# Side-chain swaps in a helical minibinder against an EfeO-type cupredoxin-like domain

A loop phenylalanine, with binder side chains clustered around it, was the landmark of this site on an EfeO-type cupredoxin-like domain-containing protein. The structures and outcomes described here were all computed, and no measurement of affinity backs them.

Target sequence: MSRVRNAVLRGIAMASYVFAAPAFAGAYVVTIEQMRFNPPTLTVHRGDEVVWVNKDFVAHTASTDAQGFDSRSIAPDASWRFRVGTPGRYTYRCIFHPTMHGTLIVEPAP

Starting minibinder, 65 residues: SAEYYYNDAKRASEADIRLLKALIARNRRDGAAGLVDPDDARDYDRRLVRNLALVQADYRELFGQ

Backbone model:
Amino acid sequence: MSRVRNAVLRGIAMASYVFAAPAFAGAYVVTIEQMRFNPPTLTVHRGDEVVWVNKDFVAHTASTDAQGFDSRSIAPDASWRFRVGTPGRYTYRCIFHPTMHGTLIVEPAP
Amino acid sequence: SAEYYYNDAKRASEADIRLLKALIARNRRDGAAGLVDPDDARDYDRRLVRNLALVQADYRELFGQ
């Protein structure tokens, strides 16, 4: 991955035409365990996917305080997948257990 | 409104506490009956008890005693 990305950047500088590697959206995992989002802050890029995996024995949500995303209930042993869009900083929490907070930082596509 | 979210969280946490207590009791029964591996039963008990304590702490912080 990093070698291919570096080669593409150098290729643009070295060639009269551009070879683009296939775009890969990143895949990231946030675990929900012991009433915490882990990692509590995650940085991703537009187009990436984030999966919240509930490892607790009670349901949780990953819900922004304002416009953004809302997983609804994520049952024990279940997960919720979300493809991120608009760049920005999104604070979110569990609606069932509001002391649980997280932050998702979405950067523009690379 | 804030009142609607408060009531939903309160009911959810109360249900969670009941569920976790029931799961702890069941796991201890199954362990005592030899229906589960003892190391797995102890690990599960530890995780359940911790989850209960954390739900109860969240509940106390938000809804009082």
């Amino acid at each position: 991955m990093s070698r291919v990305r570096n080669a593409v950047l150098r290729g643009i500088a070295m060639a009269s035409y551009v070879f683009a590697a296939p775009a890969f959206a990143g895949a990231y995992v946030v675990t929900i365990e012991q009433m915490r989002f882990n990692p509590p802050t995650l940085t991703v890029h537009r187009g990436d996917e984030v999966v919240w995996v509930n490892k607790d024995f009670v349901a949780h949500t990953a819900s922004t305080d304002a416009q953004g995303f809302d997983s609804r209930s994520i049952a024990p042993d279940a997960s919720w997948r979300f493809r991120v869009g608009t760049p920005g900083r999104y604070t979110y929490r569990c609606i069932f257990h509001p002391t649980m907070h997280g932050t998702l930082i979405v950067e523009p596509a690379p | 409104s804030a009142e609607y979210y408060y009531n939903d969280a309160k009911r959810a946490s109360e249900a969670d506490i009941r569920l976790l207590k029931a799961l702890i009791a069941r796991n201890r029964r199954d362990g005592a009956a030899g229906l589960v591996d003892p190391d797995d039963a102890r690990d599960y008990d530890r995780r359940l008890v911790r989850n209960l304590a954390l739900v109860q702490a969240d509940y106390r912080e938000l809804f009082g005693q």

That phenylalanine, target F57, lay in a loop between D56 and V58. Other target loops supplied Q34 and M35 and the stretch from I95 to T99.

Binder helix 1 laid Y5, A9 and A12 along target I95, F96 and P98, and brought D16 and L20 against target V58. On binder helix 2, Y44, R47, L48 and N51 surrounded target F57, L54 and V55 met target M35, and D58, E61 and L62 reached target T99. Each round made one swap in the current lead, beginning with this design.

## Round 1: A12V

A12V, in binder helix 1, gave a predicted gain and became the current lead. Alanine had rested against target F96, and valine kept that partner while bringing two more carbons. Binder L20 also picked up a contact with target F57. Fuller hydrophobic packing against the F96 ring was a plausible source of the gain.

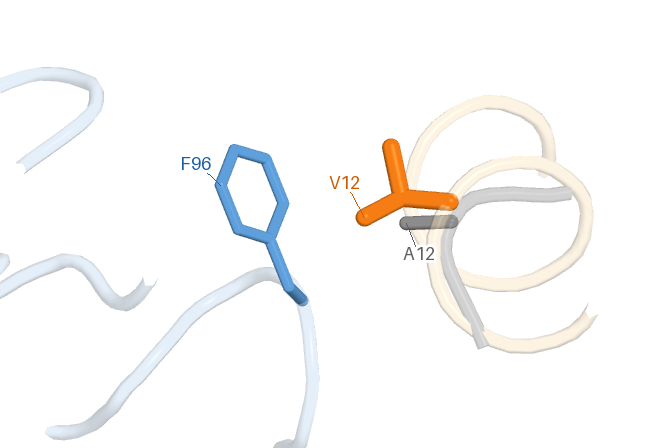
A12V beside target F96, with the old side chain in gray, the new one in orange and the target in blue. Only one of the repeated predictions is pictured each time, with dashes for its possible hydrogen bonds; a bond that most other predictions lack is treated as absent in the text.

## Round 2: D16K

With D16K in helix 1, predicted affinity fell steeply, and the swap was dropped. The aspartate had lain against target V58 and hydrogen-bonded to target H97. The lysine variant could not be placed reliably on the target, so its contacts were unknown. A long, positive side chain that cannot accept a hydrogen bond was probably a poor substitute for a short carboxylate beside the histidine.

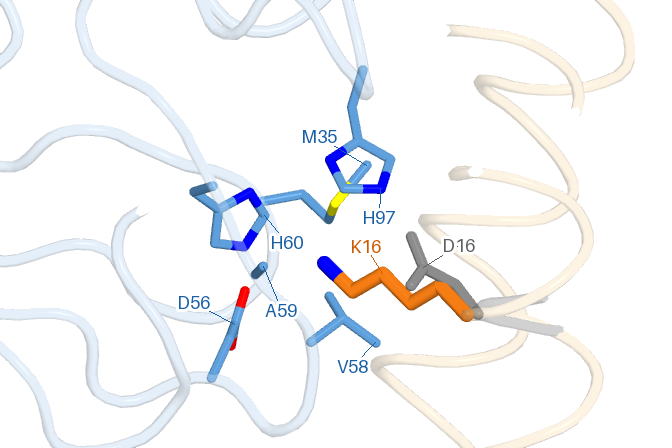
D16K laid onto the earlier design's pose, near target M35, D56, V58, H60 and H97.

## Round 3: N51Y

N51Y, in helix 2, was inferior by the score, so asparagine stayed. It had touched target D56 and F57, with hydrogen bonds to target Q34 and the F57 backbone. Tyrosine spread across target Q34, M35, D56, F57 and V58 and bonded to D56 and H60 instead.

Meanwhile, binder R50 lost contact with target Q34, and binder L54 with target M35. The bulky ring seemed to cost more, in the lost backbone bond and disturbed neighbours, than its wider reach returned.

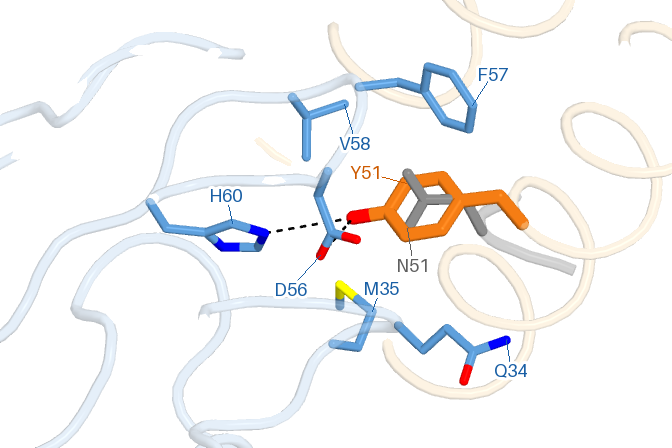
N51Y among target Q34, M35, D56, F57, V58 and H60.

## Round 4: L23P

The modelled interface deteriorated with L23P in helix 1, and the current lead was kept. Leucine had only grazed target F57, while proline made no lasting target contact, and binder L20 came away from F57 too. Proline lacks the amide hydrogen used in helical hydrogen bonding, so local distortion was a likelier cause than the loss of so light a contact.

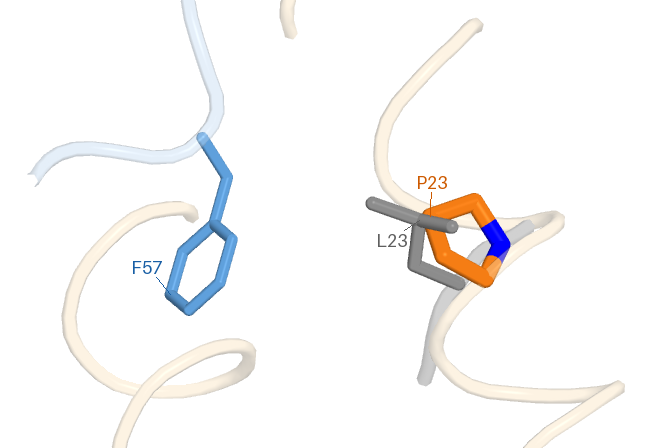
L23P shown with target F57.

## Round 5: D58Q

D58Q, in helix 2, left predicted affinity about level and was not adopted. Like aspartate, glutamine touched target H97 and T99 and hydrogen-bonded to both the side chain and backbone of T99, but it missed target M35. Binder A9, L20 and E61 also lost their respective contacts with target F96, F57 and T99. The negative charge at this position appeared dispensable.

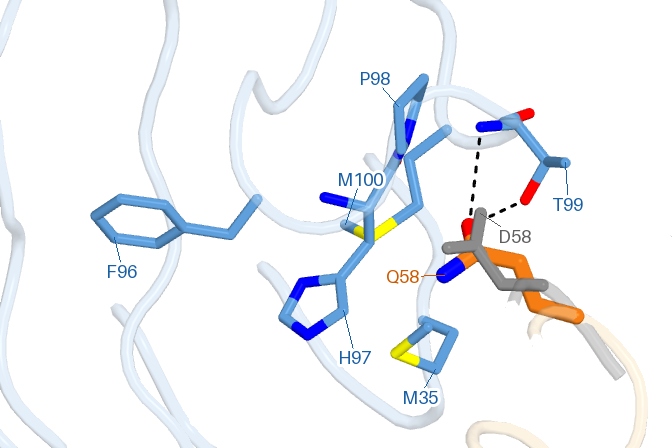
D58Q with target M35 and the loop from F96 to M100.

## Round 6: L54E

A large predicted loss followed L54E in helix 2, and leucine was retained. Both side chains lay against target Q34 and M35. Elsewhere, binder L20 left target F57 and binder R50 moved away from the like-charged target R36.

These changes alone did not explain the size of the loss. Most likely, pressing a carboxylate against the methionine stripped it of water without offering a compensating charge.

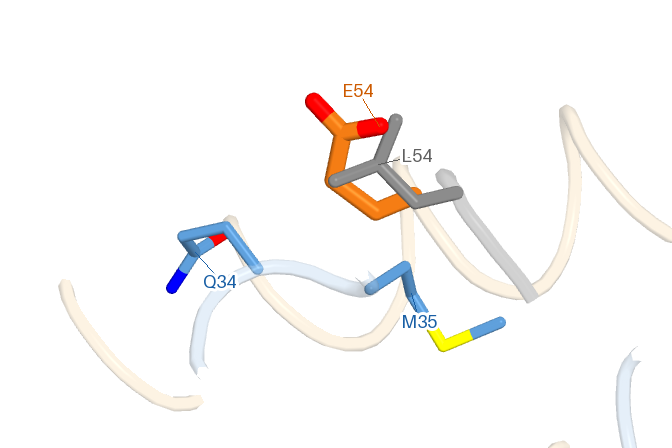
L54E next to target Q34 and M35.

## Round 7: L62V

Predicted affinity rose with L62V, near the end of helix 2, and the swap joined A12V in the current lead. Leucine had touched target P98 and T99, whereas valine met only P98. The shorter side chain may have fitted more easily against the proline ring, though the contacts offered no clear reason for the gain.

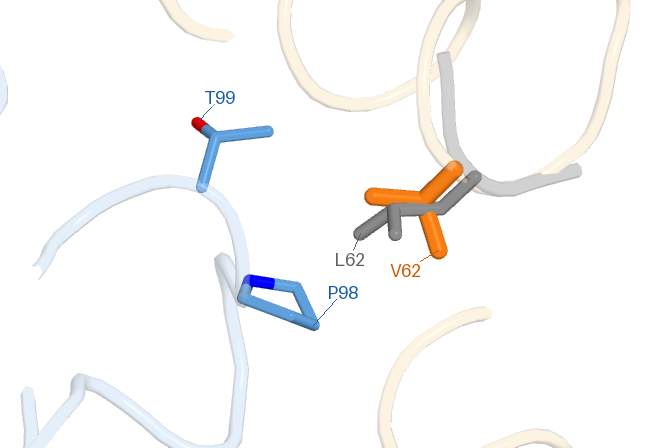
L62V beside target P98 and T99.

## Round 8: Y44R

Y44R, in helix 2, was superior by the score and was carried forward. Tyrosine had leaned on target F57, and arginine did the same, as its aliphatic stem and flat guanidinium group allow. One helical turn away, binder R47 gained a hydrogen bond to the backbone of target K55. The benefit may therefore have come partly through this neighbour.

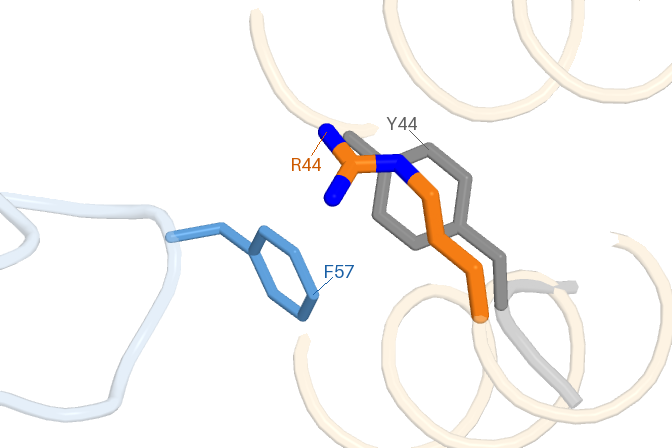
Y44R alongside target F57.

## Round 9: D58E

D58E brought neither a predicted gain nor a loss, so the current lead kept aspartate. Glutamate, one methylene longer, preserved the contacts with target M35, H97 and T99, including the hydrogen bonds to T99. Binder R47 gained a salt bridge with target E33, but binder R47 and N51 lost backbone hydrogen bonds to target Q34, and binder E61 left target T99. These shifts may have cancelled out.

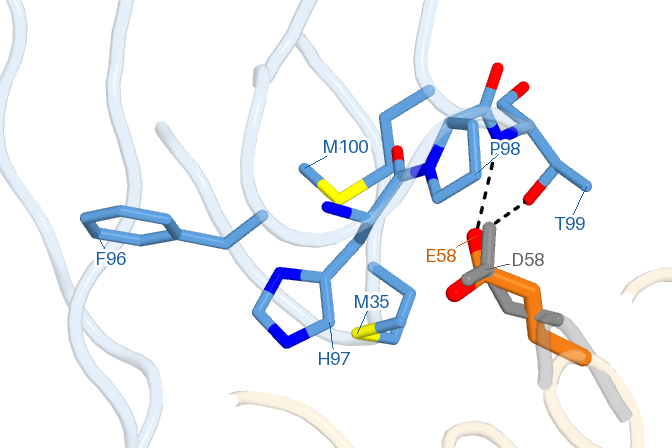
D58E among target M35, H97, T99 and neighbouring loop residues.

## Round 10: E61Q

The modelled interface was about as good with E61Q, late in helix 2, and the swap was set aside. Glutamate and glutamine each rested on target T99, and no other contact changed. Since the two are similar in size, the result suggested that charge mattered little beside this neutral threonine.

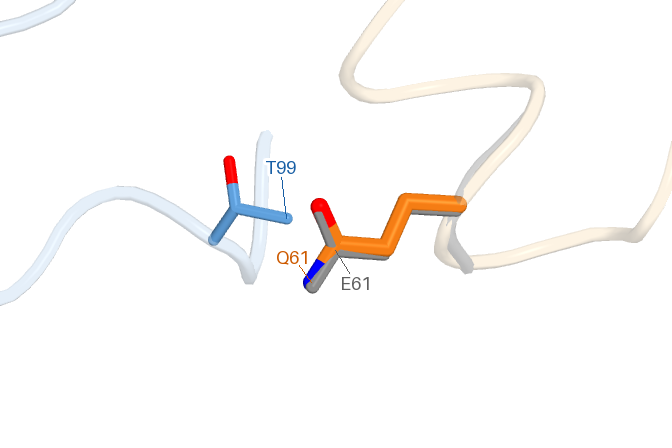
E61Q next to target T99.

## Round 11: R50E

Reversing a charge in helix 2 with R50E left predicted affinity essentially unchanged, and arginine stayed. Either side chain lay against target Q34, and with glutamate present, binder N51 added a hydrogen bond to target D56. The uncharged Q34 apparently accepted a neighbour of either sign, and the extra bond brought no evident benefit.

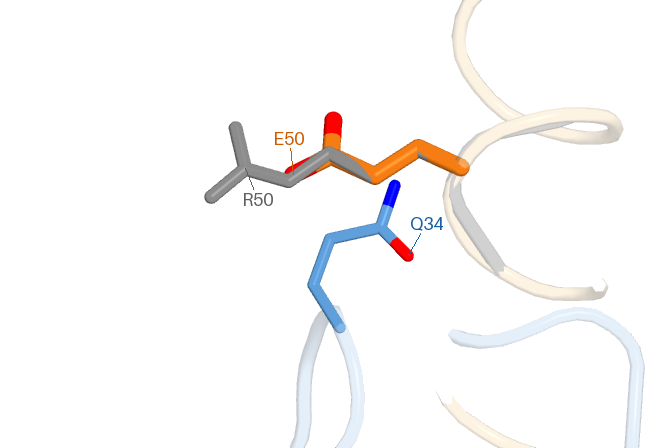
R50E beside target Q34.

## Round 12: V62H

V62H was on a par with the current lead by the score and was not kept. Valine had touched only target P98, while histidine also reached target T99. Binder R47 lost its backbone hydrogen bond to target Q34. Leucine had likewise reached T99 without outdoing valine, so that contact seemed a poor guide to what suited this position.

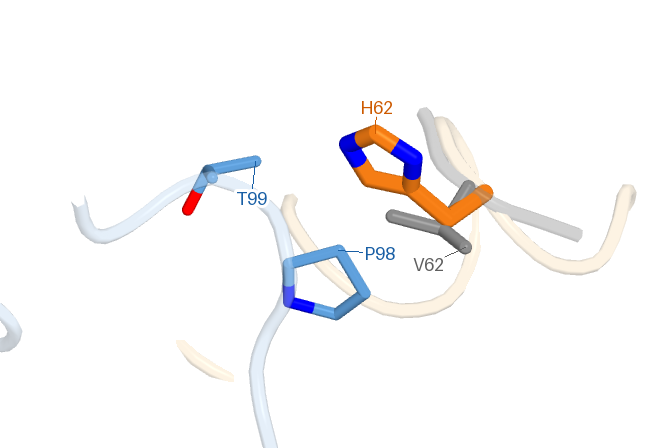
V62H with target P98 and T99.

## Round 13: N51Q

Predicted affinity held steady with N51Q, leaving the current lead as it was. Glutamine retained asparagine's contacts with target D56 and F57 and its bond to the F57 backbone, and added a bond to D56. Binder positions 47 and 51 lost their backbone bonds to target Q34, and binder R50 came near the like-charged target R36. Unlike tyrosine, the longer amide still bonded to the F57 backbone, which may explain why it was tolerated.

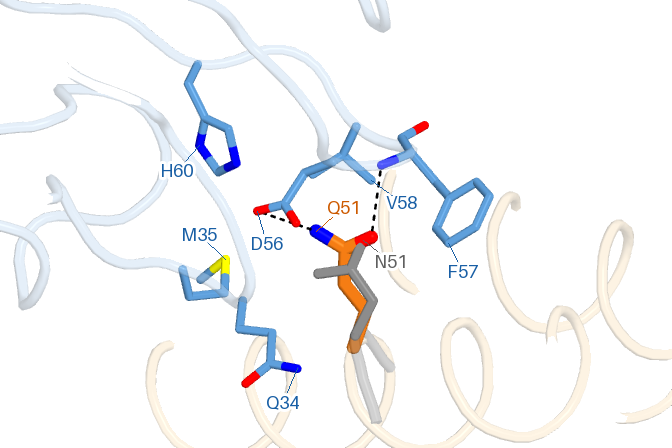
N51Q among target Q34, M35, D56, F57, V58 and H60.

## Round 14: A9M

A9M, in helix 1, made no appreciable difference to the score and went no further. Alanine had touched target F96, and methionine extended the contact to target I95. Any benefit from covering more hydrophobic surface may have been offset by the cost of ordering a flexible side chain.

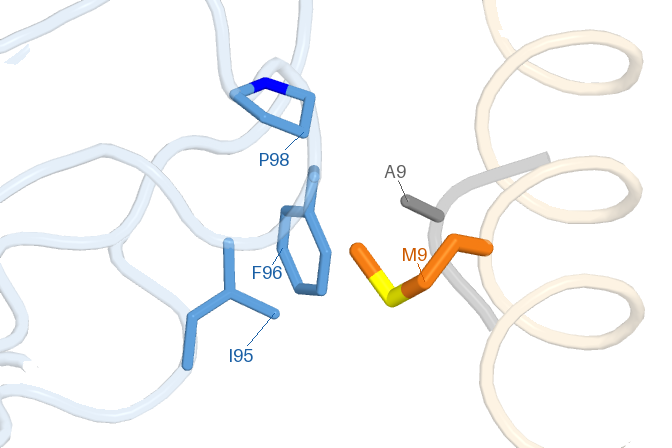
A9M near target I95, F96 and P98.

## Round 15: V12M

With V12M, the modelled interface neither improved nor deteriorated, and valine remained. Methionine met target F96 just as valine had, while binder R47 lost its backbone bond to target Q34. Taken with A12V, this suggested that the position benefited from a hydrophobic group larger than alanine, with little more to gain beyond valine.

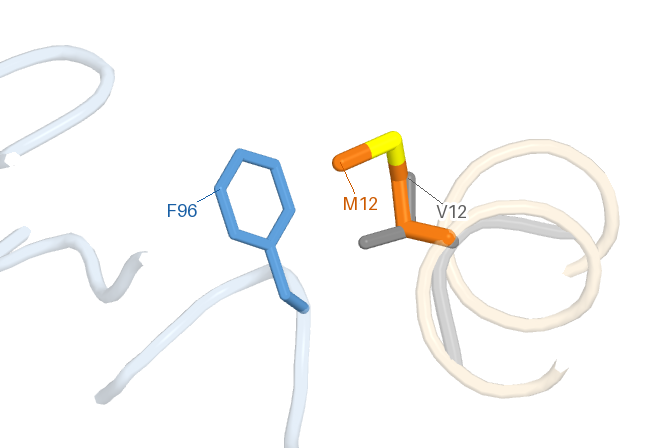
V12M against target F96.

## Round 16: D8L

The modelled interface improved with D8L in helix 1, and this variant became the current lead. Aspartate had made no persistent target contact, and leucine only brushed target I95 and F96. Binder S13 regained the hydrogen bond to the target F96 backbone seen in the starting design, while binder R47 lost its backbone bond to target Q34.

Removing a charge beside a hydrophobic patch could have helped, as could leucine's greater preference for helices. This swap did not separate the two effects.

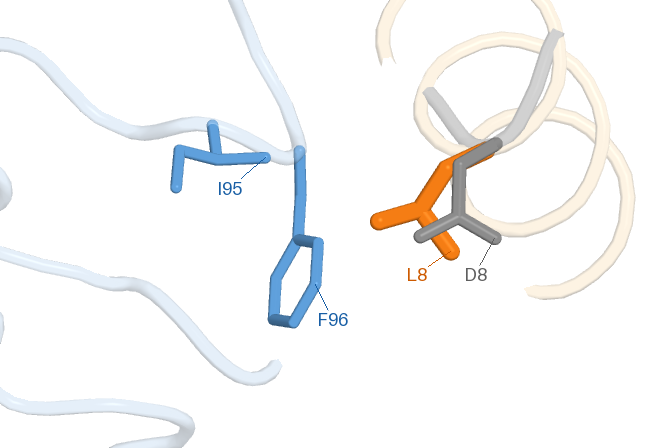
D8L near target I95 and F96.

## Round 17: R44E

R44E roughly matched the current lead in predicted affinity and was not taken up. Glutamate lay against target F57 as arginine had, and other contacts were unchanged. Positive charge was therefore unlikely to explain the earlier gain from Y44R, since a flexible polar side chain of either sign served about equally.

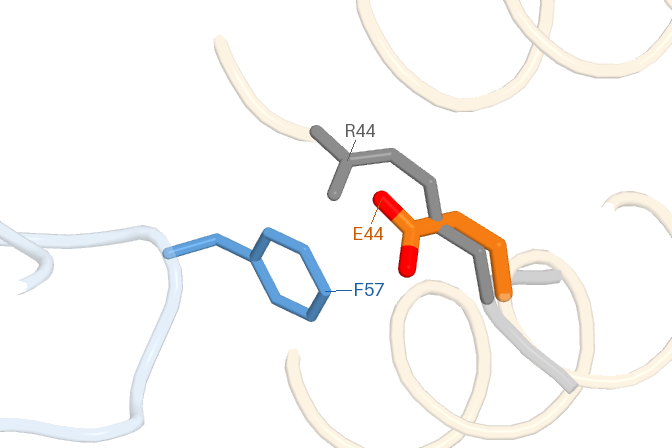
R44E beside target F57.

## Round 18: D58M

D58M was neither superior nor inferior by the score, so aspartate was retained. Methionine still touched target M35, H97 and T99 but gave up the hydrogen bonds to T99. Binder E61 and V62 also lost contact with target T99 and P98, respectively. Those hydrogen bonds thus appeared replaceable, perhaps because a nonpolar side chain costs less to remove from water.

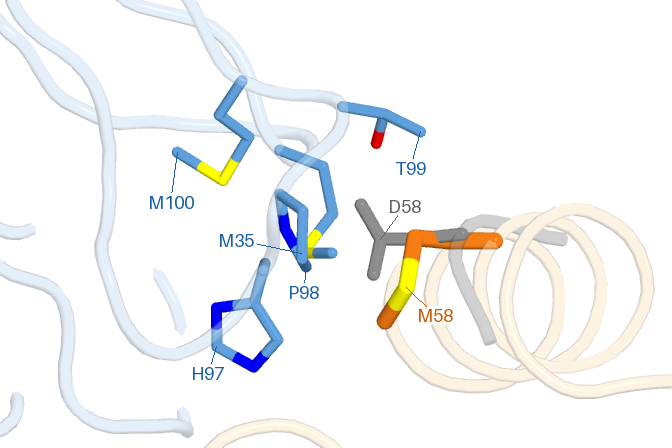
D58M among target M35, H97, P98, T99 and M100.

## The design with D8L, A12V, Y44R and L62V

The best design overall combined these four swaps. It was far superior to the start by the score, and its interface was predicted with confidence.

Final sequence: SAEYYYNLAKRVSEADIRLLKALIARNRRDGAAGLVDPDDARDRDRRLVRNLALVQADYREVFGQ

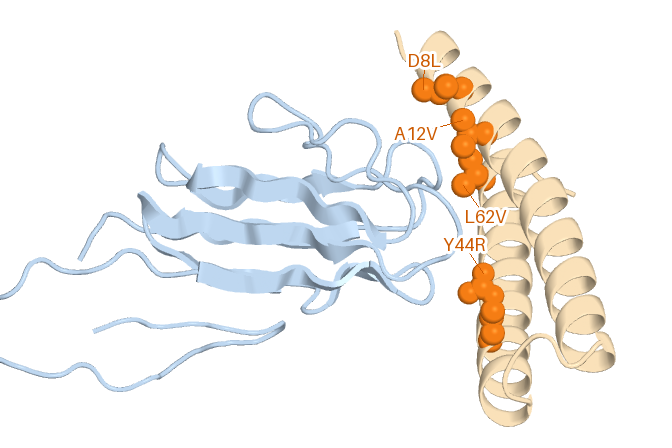
The whole final complex, with the target in pale blue, the binder in pale orange and the side chains that differ from the start as orange spheres.

## What the predictions favored for this target

Along binder helix 1, the predictions favored nonpolar side chains facing target I95 and F96: leucine at position 8 and valine or methionine at 12, with alanine sufficient at 9. Binder S13 and D16 supplied hydrogen bonds to the target F96 backbone and H97, respectively, and aspartate was strongly preferred to lysine at 16.

On binder helix 2, they favored leucine at 54 against target Q34 and M35, an amide at 51 able to bond to the target F57 backbone, and arginine or glutamate over tyrosine at 44. Valine or histidine suited binder position 62 beside target P98. Binder positions 50, 58 and 61 tolerated every replacement tried, including changes of charge. Binder Y5, S13, L20, R47, L48 and V55 also lined the interface but were never varied, so their preferences remained untested.

The changes to avoid, by these predictions, were lysine at binder position 16 and glutamate at 54 above all, followed by a bulky aromatic at 51 and proline within helix 1. Reaching more target residues did not in itself raise predicted affinity, and matching each side chain to the local chemistry appeared to matter more.